# Mutating a nanobody against a thioredoxin family protein

The target was a thioredoxin family protein from Xanthocytophaga.

Target sequence: MKKISELDFSNEVIQTDGLQIVHFYNPYSSHSNDTDMILEELYKTHNDVNFFKINLLHCGMLCDRYGISLPCVLVFENGVLQDLLQDVITKDTLVTKLTSLLSSN

Starting nanobody, numbered sequentially along the chain: QVQLQESGGGLVQAGGSLRLSCAASGSISSINAMGWYRQAPGKQREFVAISSSTGIIYAGSVKGRFTISRDNAKNTVYLQMNSLEPEDTAVYYCNVLTSSGAYWGQGTQVTVSA

Modelled complex:
């Protein structure tokens, strides 16, 4: 999945139609590595969904805008924050949320 | 179809408090998330707060002053706004994500005077 900077966020996530999954990761966290593995699996099987990751330590403006202080996954649809995962990021949880969002279309 | 009704806006002095509520009605499938956005005159709509089954987050500008809560039995989301500042002046919109789609309320005006 595509690694983007805070500067790319508006063009890649906000101004892009459809479903955008954004992982705000901490490179020093094993939880973030586990989340990346799950998202890479989903990326390979969901080519209609855009997957991004952003280094949490280098995204001060976005972290302020969305109140992020810990690793999380944010779900955007048509530029609007629609859902999030902070404390429990499992494959089943991510698949359930993607299925729900896709079925609404 | 899902209808959203916001209430609780109004005029308040700086330092004051307001509570917004948003009730969802109609043909409601499962609700995934409920949240609040705001738009000040001449500005783009901005995120305020969202409550999902897996967490709650607030925009940094409101964290510590605003509290989101839900009554799932009533399909209602609340926003308790304390320590209001003139910069909080905006139309506040409810946004609800269901299994059938995302829905917006009509908005409620919040005006904070100095």
């Amino acid at each position: 999945m595509k690694k983007i900077s805070e500067l790319d966020f508006s063009n890649e996530v906000i101004q892009t139609d459809g479903l955008q999954i954004v992982h705000f990761y901490n490179p020093y966290s094993s939880h973030s590595n586990d989340t990346d593995m799950i998202l890479e699996e989903l990326y390979k099987t969901h080519n209609d969904v855009n997957f991004f990751k952003i280094n949490l330590l280098h995204c001060g403006m976005l972290c302020d805008r969305y109140g992020i202080s810990l690793p999380c996954v944010l779900v955007f649809e048509n530029g609007v924050l629609q859902d999030l995962l902070q404390d429990v990021i499992t494959k089943d949880t991510l698949v359930t949320k993607l299925t729900s969002l896709l079925s609404s279309n | 179809q899902v209808q959203l009704q916001e209430s609780g806006g109004g005029l308040v002095q700086a330092g004051g408090s307001l509570r917004l509520s948003c009730a969802a009605s109609g043909s409601i499938s499962s609700i995934n998330a409920m949240g609040w956005y705001r738009q000040a005159p001449g500005k783009q709509r901005e995120f305020v707060a969202i409550s999902s089954s897996t967490g709650i987050i607030y925009a940094g500008s409101v964290k510590g002053r605003f509290t989101i809560s839900r009554d799932n039995a009533k399909n209602t989301v609340y926003l308790q706004m304390n320590s209001l500042e003139p910069e909080d002046t905006a139309v506040y919109y409810c946004n609800v994500l269901t299994s059938s789609g995302a829905y917006w309320g009509q908005g409620t005006q919040v005006t904070v005077s100095a």

Every structure and binding outcome described here came from computation, not from experiment.

(1) The first variant combined I50Y, Y58T and A102N. In the starting nanobody, which served as the template, Ile50 of CDR2 lay against target Leu81, Gln82 and Leu84, Tyr58 shared a backbone hydrogen bond with target Gly67, and Ala102 of CDR3 grazed target Gln82. Predicted binding was far weaker. The model found no reliable placement for the variant. A tyrosine ring may have been too large for the space beside the two leucines, but no single mutation could be blamed.

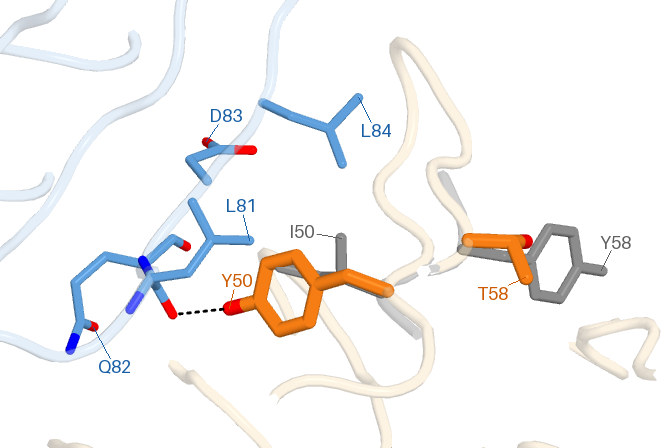
I50Y and Y58T are shown with target residues Leu81 to Leu84, with old side chains in gray, new ones in orange and the target's residues in blue. Only one of the repeated predictions is pictured each time, with dashes for its possible hydrogen bonds; the text goes by what most predictions agree on, which may be fewer bonds.

(2) N95S shortened a CDR3 residue that had lightly touched target Val80, Leu81 and Gln82. The predicted effect was negative, and Asn95 stayed. The new contacts were uncertain, but serine was possibly too short to offer this target strand the polar partner that an amide could.

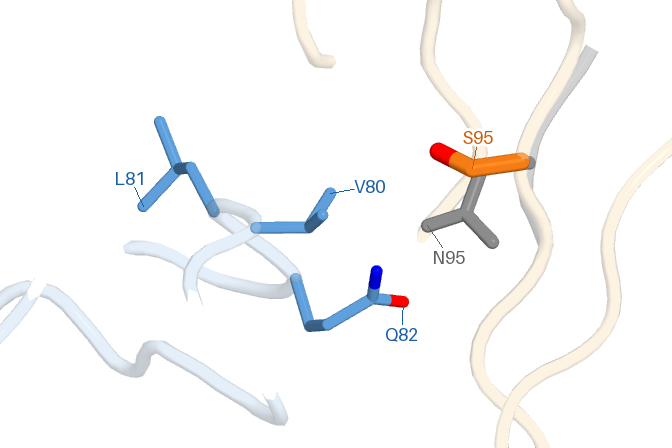
N95S is shown beside target Val80, Leu81 and Gln82.

(3) G55S added a small side chain in CDR2, where glycine had made only glancing contact with target Leu84 and Gln86. By the model, this variant was much less likely to bind. It had no dependable pose. Glycine allows backbone angles that other residues resist, and the loop may have needed that freedom.

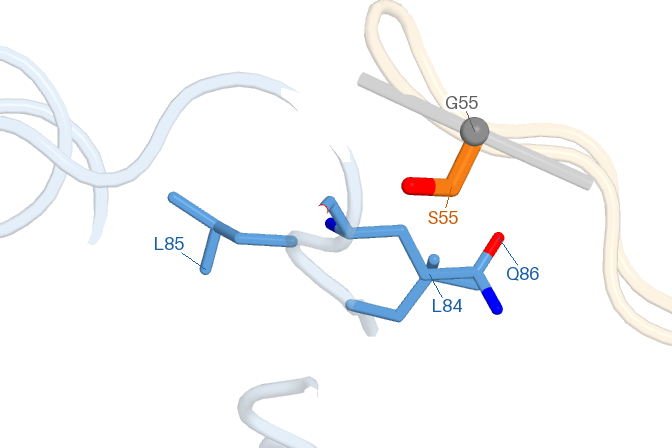
G55S is overlaid on the template's pose near target Leu84, Leu85 and Gln86.

(4) S99T added a methyl group to a CDR3 residue that had brushed target Ser100, Ser103 and Ser104. Predicted binding was stronger, and the variant became the template. Thr99 itself only grazed target Ser104. Elsewhere, binder Ile50 gained packing against target Asp83, and binder Thr54 gained packing against target Leu85 and a hydrogen bond to the Gln86 backbone, while binder Lys63 lost its bond to target Gly67. The benefit therefore seemed indirect, perhaps from a closer seating of CDR2.

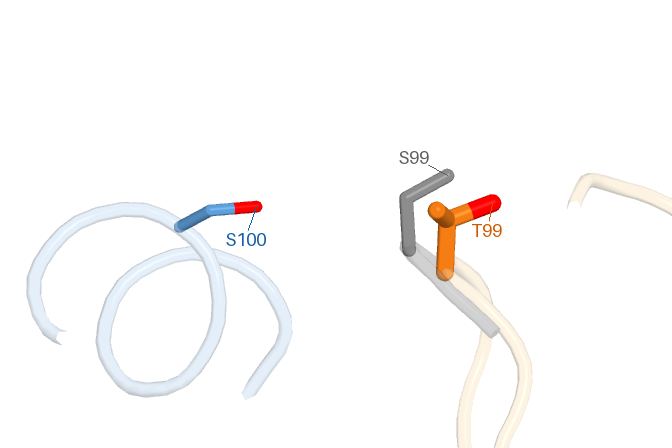
S99T is shown with the target's Ser100.

(5) I57V removed one carbon from a CDR2 side chain that had rested on target Tyr66 and Leu84. The predicted effect was strongly negative. No trustworthy complex emerged. Since valine kept both the branching and the nonpolar character of isoleucine, the likely problem was insufficient reach into this hydrophobic patch.

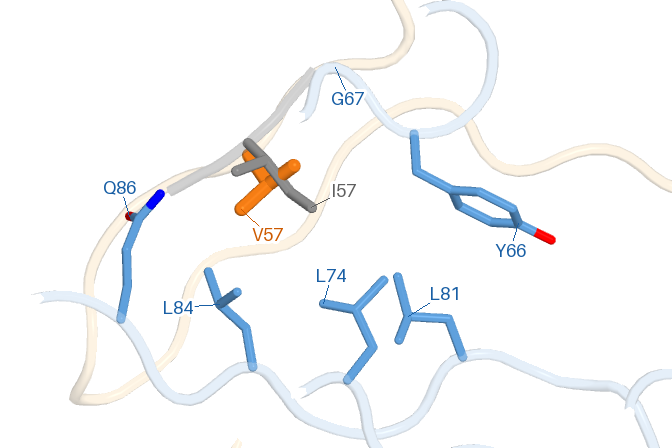
I57V is superimposed on the template's pose among target Tyr66, Leu74, Leu81 and Leu84.

(6) T54I replaced the CDR2 threonine that had hydrogen-bonded to the backbone of target Leu84 and Gln86 and leaned on Leu85. The model made this variant far less likely to bind. Its contacts could not be assigned with confidence. A branched, wholly nonpolar side chain may have fitted poorly so close to the target's polar backbone.

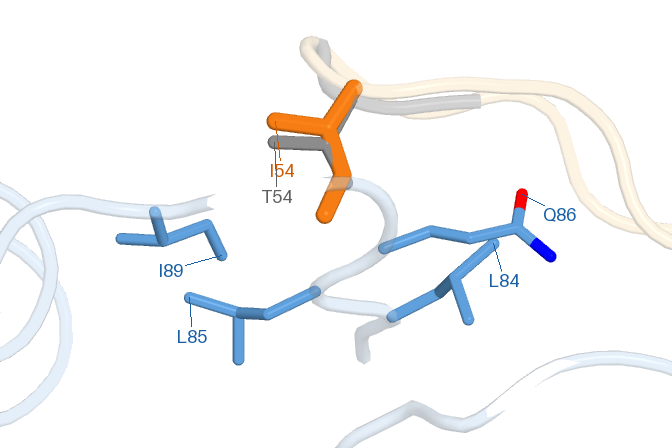
T54I is laid onto the template's pose beside target Leu84, Leu85, Gln86 and Ile89.

(7) N32S, I57L and A102S altered all three CDRs. Binder Asn32 had been in marginal contact with target Asp83 and Lys97, Ile57 had packed against target Tyr66 and Leu84, and Ala102 had just reached target Gln82. The predicted effect was positive, and all three mutations entered the template. Ser32 now hydrogen-bonded to target Asp83 and Ser102 to target Gln82, while Leu57 kept the packing on Leu84. Small hydroxyl groups plausibly suited the strand's polar side chains, although the separate contributions were unknown.

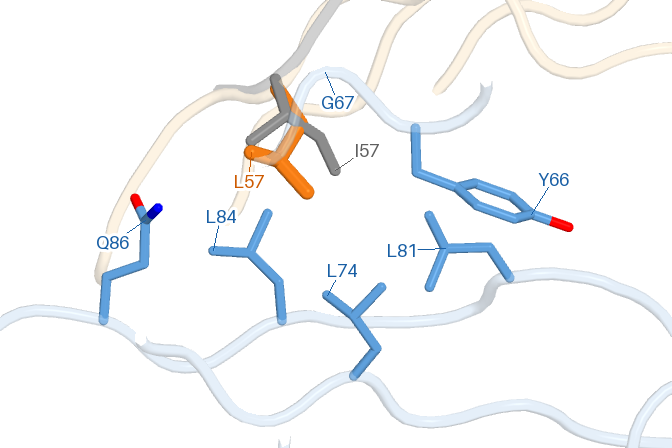
I57L is shown among target Tyr66, Leu74, Leu81 and Leu84.

(8) T54E put an acidic side chain where binder Thr54 had contacted target Leu85 and bonded to the backbone on either side of it. Predicted binding became much weaker. The model did not settle on a pose. A carboxylate cannot donate hydrogen bonds to backbone carbonyls and is costly to remove from water, which may explain the result.

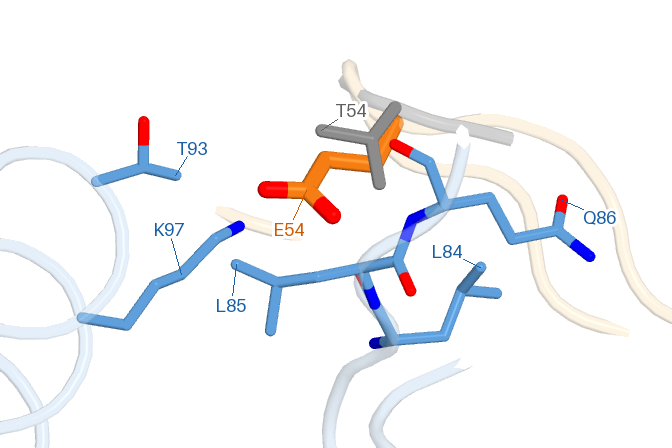
T54E is overlaid on the template's pose with target Leu84, Leu85, Gln86, Thr93 and Lys97.

(9) G55S was made in the current template, where Gly55 still skimmed target Leu84 and Gln86. The variant was less likely to bind, by the model. Ser55 packed against target Leu84, but the neighboring binder Thr54 lost its hydrogen bond to that residue's backbone. The added contact apparently did not repay a disturbance of the loop.

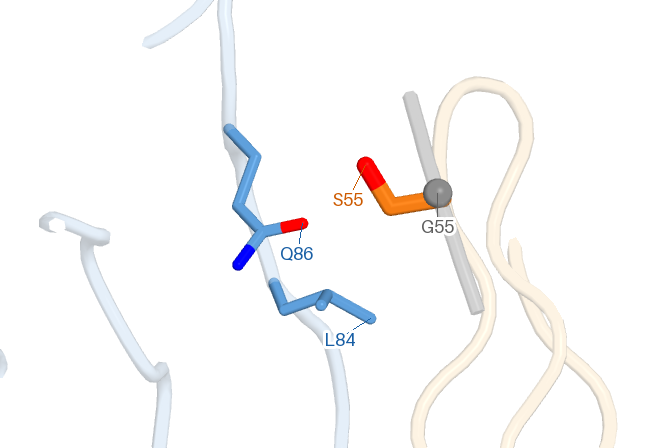
G55S is shown with target Leu84 and Gln86.

(10) L57E, Y58S and L97V came together. Binder Leu57 had covered target Leu84, Tyr58 had paired its backbone with target Gly67, and Leu97 of CDR3 had lain across target Gln82, Asp83 and Leu101. A large negative effect was predicted. With no reliable pose, the cause remained open, though placing a charge at one nonpolar contact and shortening another could both have contributed.

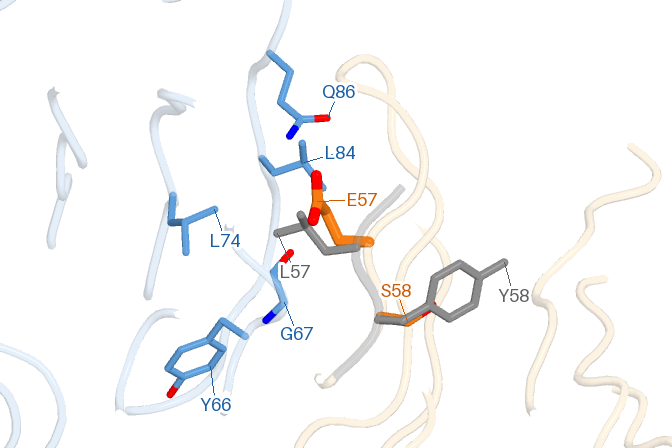
L57E and Y58S are laid onto the template's pose near target Tyr66, Gly67, Leu74 and Leu84.

(11) L97D alone exchanged the CDR3 leucine that had packed against target Gln82, Asp83 and Leu101. Binding was predicted to be far weaker. The variant could not be placed with confidence. Aspartate probably gave up nonpolar contact with target Leu101 while bringing a like charge close to Asp83.

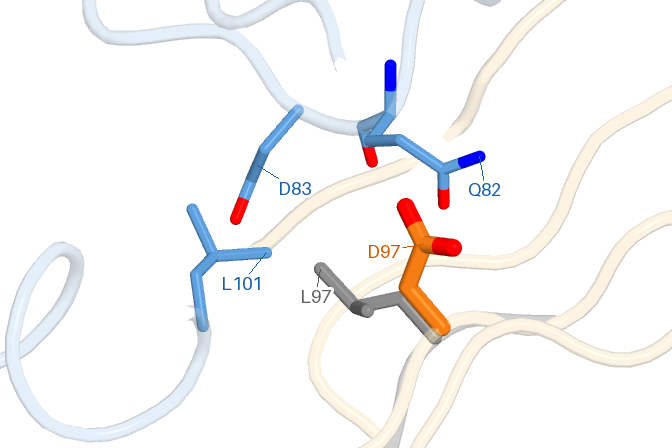
L97D is superimposed on the template's pose beside target Gln82, Asp83 and Leu101.

(12) This variant carried L57T, T99S and S100Y. Binder Leu57 had rested on target Leu84, binder Thr99 had grazed target Ser100 and Ser103, and the binder's own Ser100 had grazed target Ser104. By the model, the variant was much less likely to bind. Its interface was unresolved. Threonine at 57 resembled the short valine tried earlier, and T99S undid a favorable mutation, so either may have contributed; the tyrosine's part was unknown.

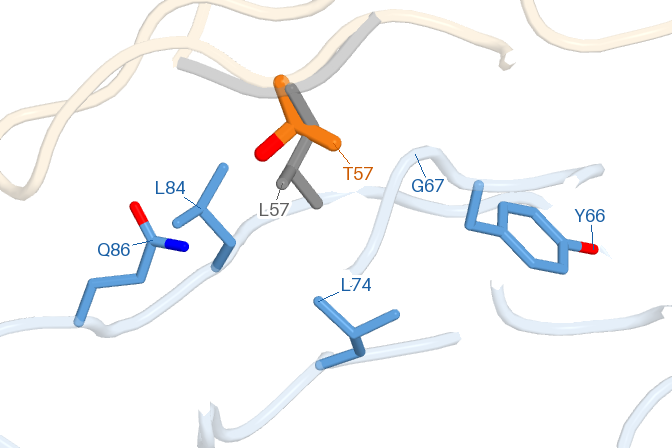
L57T is overlaid on the template's pose near target Tyr66, Leu74 and Leu84.

(13) S52V, L57W and S102K were introduced together. Ser52 of CDR2 had touched target Leu84 and hydrogen-bonded to its backbone, Leu57 had packed against the same residue, and Ser102 had bonded to target Gln82. The predicted effect was sharply negative. No convincing pose was obtained. The loss of two hydrogen-bonding hydroxyls and crowding by larger side chains were both plausible causes, and could not be separated.

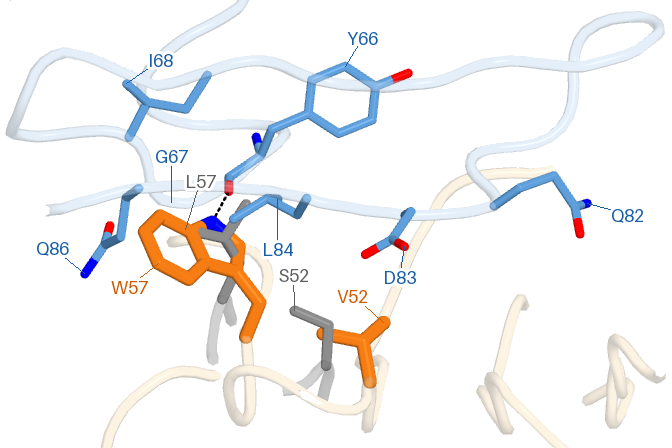
L57W and S52V are shown with target Tyr66, Gln82, Asp83 and Leu84.

(14) G55D placed a carboxylate at the CDR2 glycine that had lightly contacted target Leu84 and Gln86. Predicted binding was far weaker. Asp55 packed against both residues and bonded to the Gln86 backbone, and binder Leu57 and Lys63 gained contact with target Tyr66 and Gly67, respectively. However, binder Ala33 lost its packing on target Asp83, and Thr54 again lost its bond to the Leu84 backbone. Loop strain or a partly buried charge may have outweighed the new contacts.

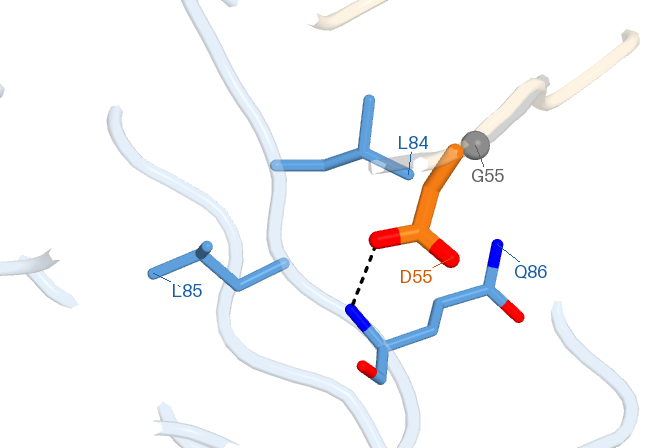
G55D is shown beside target Leu84, Leu85 and Gln86.

(15) T54Y substituted an aromatic ring for the binder threonine that had touched target Leu85 and bonded to the Leu84 and Gln86 backbone. Predicted binding was essentially unchanged, and the template was kept. Tyr54 lay against target Leu85, Thr93 and Lys97, and its backbone bonded to that of Gln86. Broader packing seemed to offset the lost bond to Leu84, suggesting that the threonine hydroxyl was dispensable.

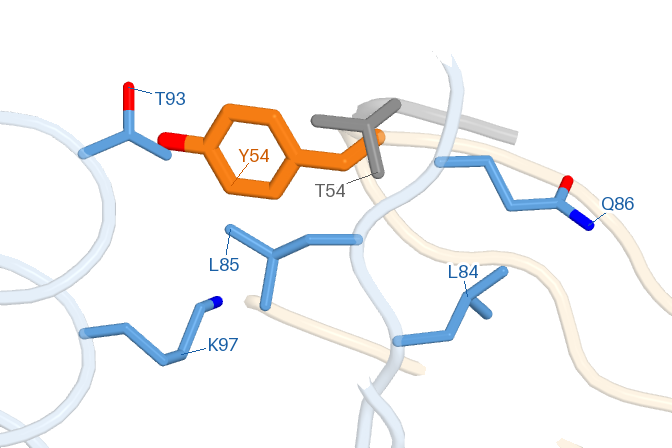
T54Y is shown with target Leu85, Gln86, Thr93 and Lys97.

(16) L57P, Y58K and T99R formed the next variant. In the template, Leu57 had packed against target Leu84, Tyr58 had shared a backbone bond with target Gly67, and Thr99 had brushed target Ser100 and Ser103. The model judged binding far less likely. It gave no dependable structure for the complex. Proline could have distorted the backbone next to the Gly67 bond, but the two new positive charges might also have mattered.

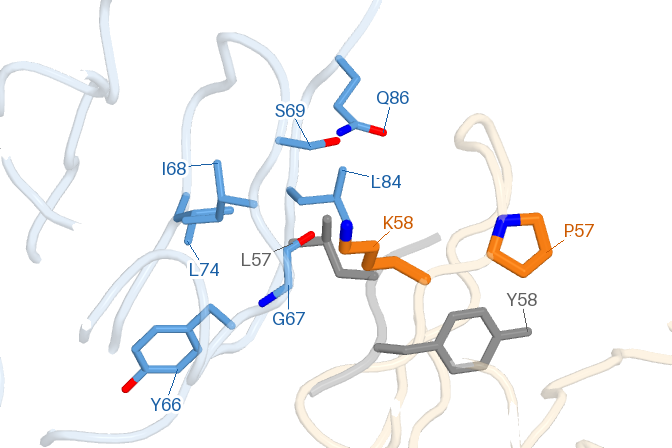
Y58K and L57P are laid onto the template's pose near target Tyr66, Gly67, Ser69 and Leu84.

(17) S32K, T54W and L57W enlarged three binder side chains. Ser32 had bonded to target Asp83, Thr54 had engaged target Leu84 through Gln86, and Leu57 had rested on target Leu84. Much weaker binding was predicted. The nanobody shifted, with Trp54 lying on target Asp83, Leu85 and Lys97, Trp57 on target Leu84 and Gln86, and Lys32 only grazing target Glu77, Gln82 and Ser104. Binder Ser52 lost its bond and packing with Leu84, and binder Ala33 its packing with Asp83. The combined bulk probably displaced these smaller residues from the target strand.

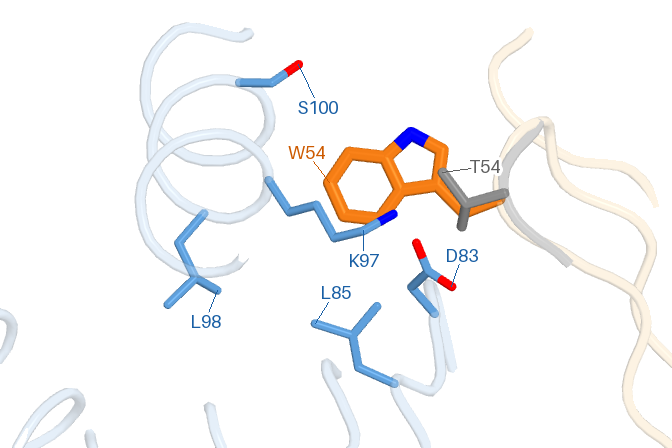
T54W is shown near target Asp83, Leu85 and Lys97, with the template laid onto the variant's pose.

(18) T54G removed the side chain of the binder residue that had packed against target Leu85 and bonded to the Leu84 and Gln86 backbone. By the model, the variant was more likely to bind, and it became the template. Gly54 made a backbone-to-backbone bond with target Gln86, and binder Asn95 gained a hydrogen bond to target Gln82. Binder Ala33 and Ser52 lost their packing on target Asp83 and Leu84, respectively. A more flexible loop may have met the target backbone with less strain.

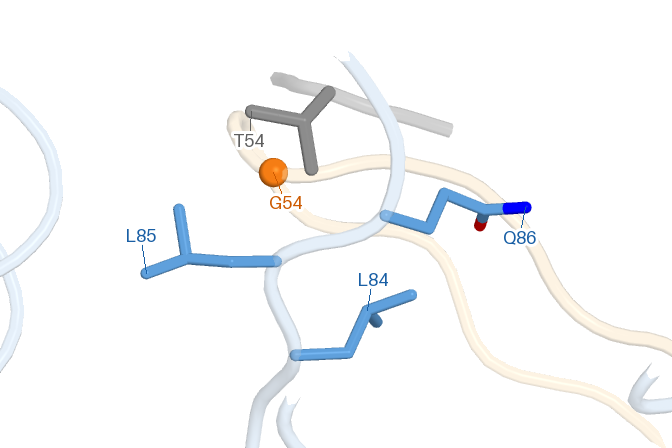
T54G is shown beside target Leu84, Leu85 and Gln86.

(19) L97D, S100L and S102T all fell in CDR3, where Leu97 had lain against target Gln82 and Leu101, Ser100 had just reached target Ser104, and Ser102 had bonded to target Gln82. The predicted effect was strongly negative, and the template stood. The variant's pose was uncertain. L97D had been very unfavorable alone and may have sufficed here, so little could be inferred about the other two mutations.

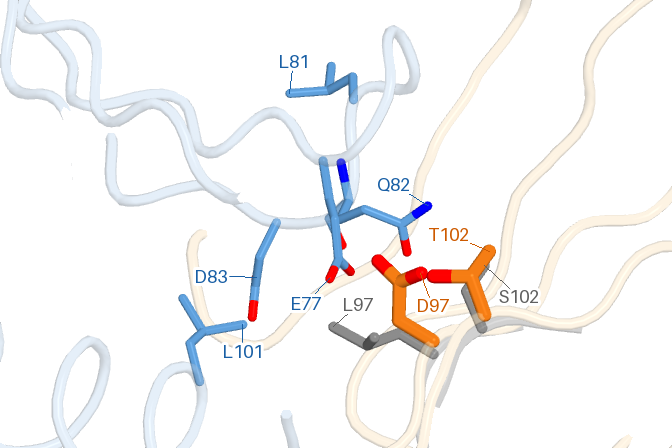
L97D and S102T are overlaid on the template's pose near target Gln82, Asp83 and Leu101.

The best design overall was variant 18, which carried N32S, T54G, I57L, S99T and A102S. Its modelled interface was confident, and its predicted binding was far stronger than that of the starting nanobody.

Final sequence: QVQLQESGGGLVQAGGSLRLSCAASGSISSISAMGWYRQAPGKQREFVAISSSGGILYAGSVKGRFTISRDNAKNTVYLQMNSLEPEDTAVYYCNVLTTSGSYWGQGTQVTVSA

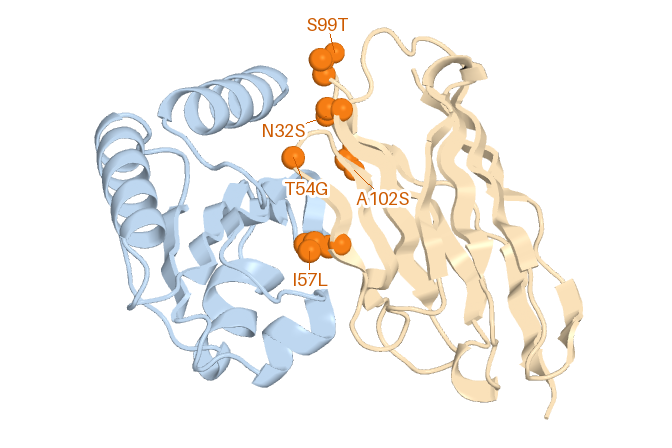
The whole final complex is shown with the target in pale blue, the binder in pale orange and the side chains that differ from the start as orange spheres.

Taken together, the predictions favored a binder that followed the target from Val80 to Gln86, pairing nonpolar side chains with its leucines and compact polar ones with Gln82 and Asp83. In the final model, binder Ile50 packed against target Leu81, Gln82 and Leu84, Leu57 against target Leu74 and Leu84, and Leu97 against target Gln82 and Leu101. Aliphatic side chains of about leucine's size were favored at these positions, with the most direct evidence at 57 and 97. The framework aromatics Tyr37, Phe47 and Trp104, which were never varied, covered target Tyr66, Val80 and Leu81, while the backbones of binder Tyr58 and Gly60 bonded to target Gly67 and Asp64.

Around this core, the favored design used neutral hydrogen-bonding residues: binder Asn95 and Ser102 for target Gln82, Ser52 for target Asp83, and Ser53 for target Lys97. Binder Ser32 arrived in a favorable combination, though its bond to Asp83 was not seen in the final model, and Thr99 seemed to help indirectly. The predictions preferred glycine at both 54 and 55 in CDR2. They disfavored isoleucine at 54, a shortened side chain at 57 or 95, acidic residues at 54, 55 or 97, and several bulky substitutions at once, even where these made new contacts.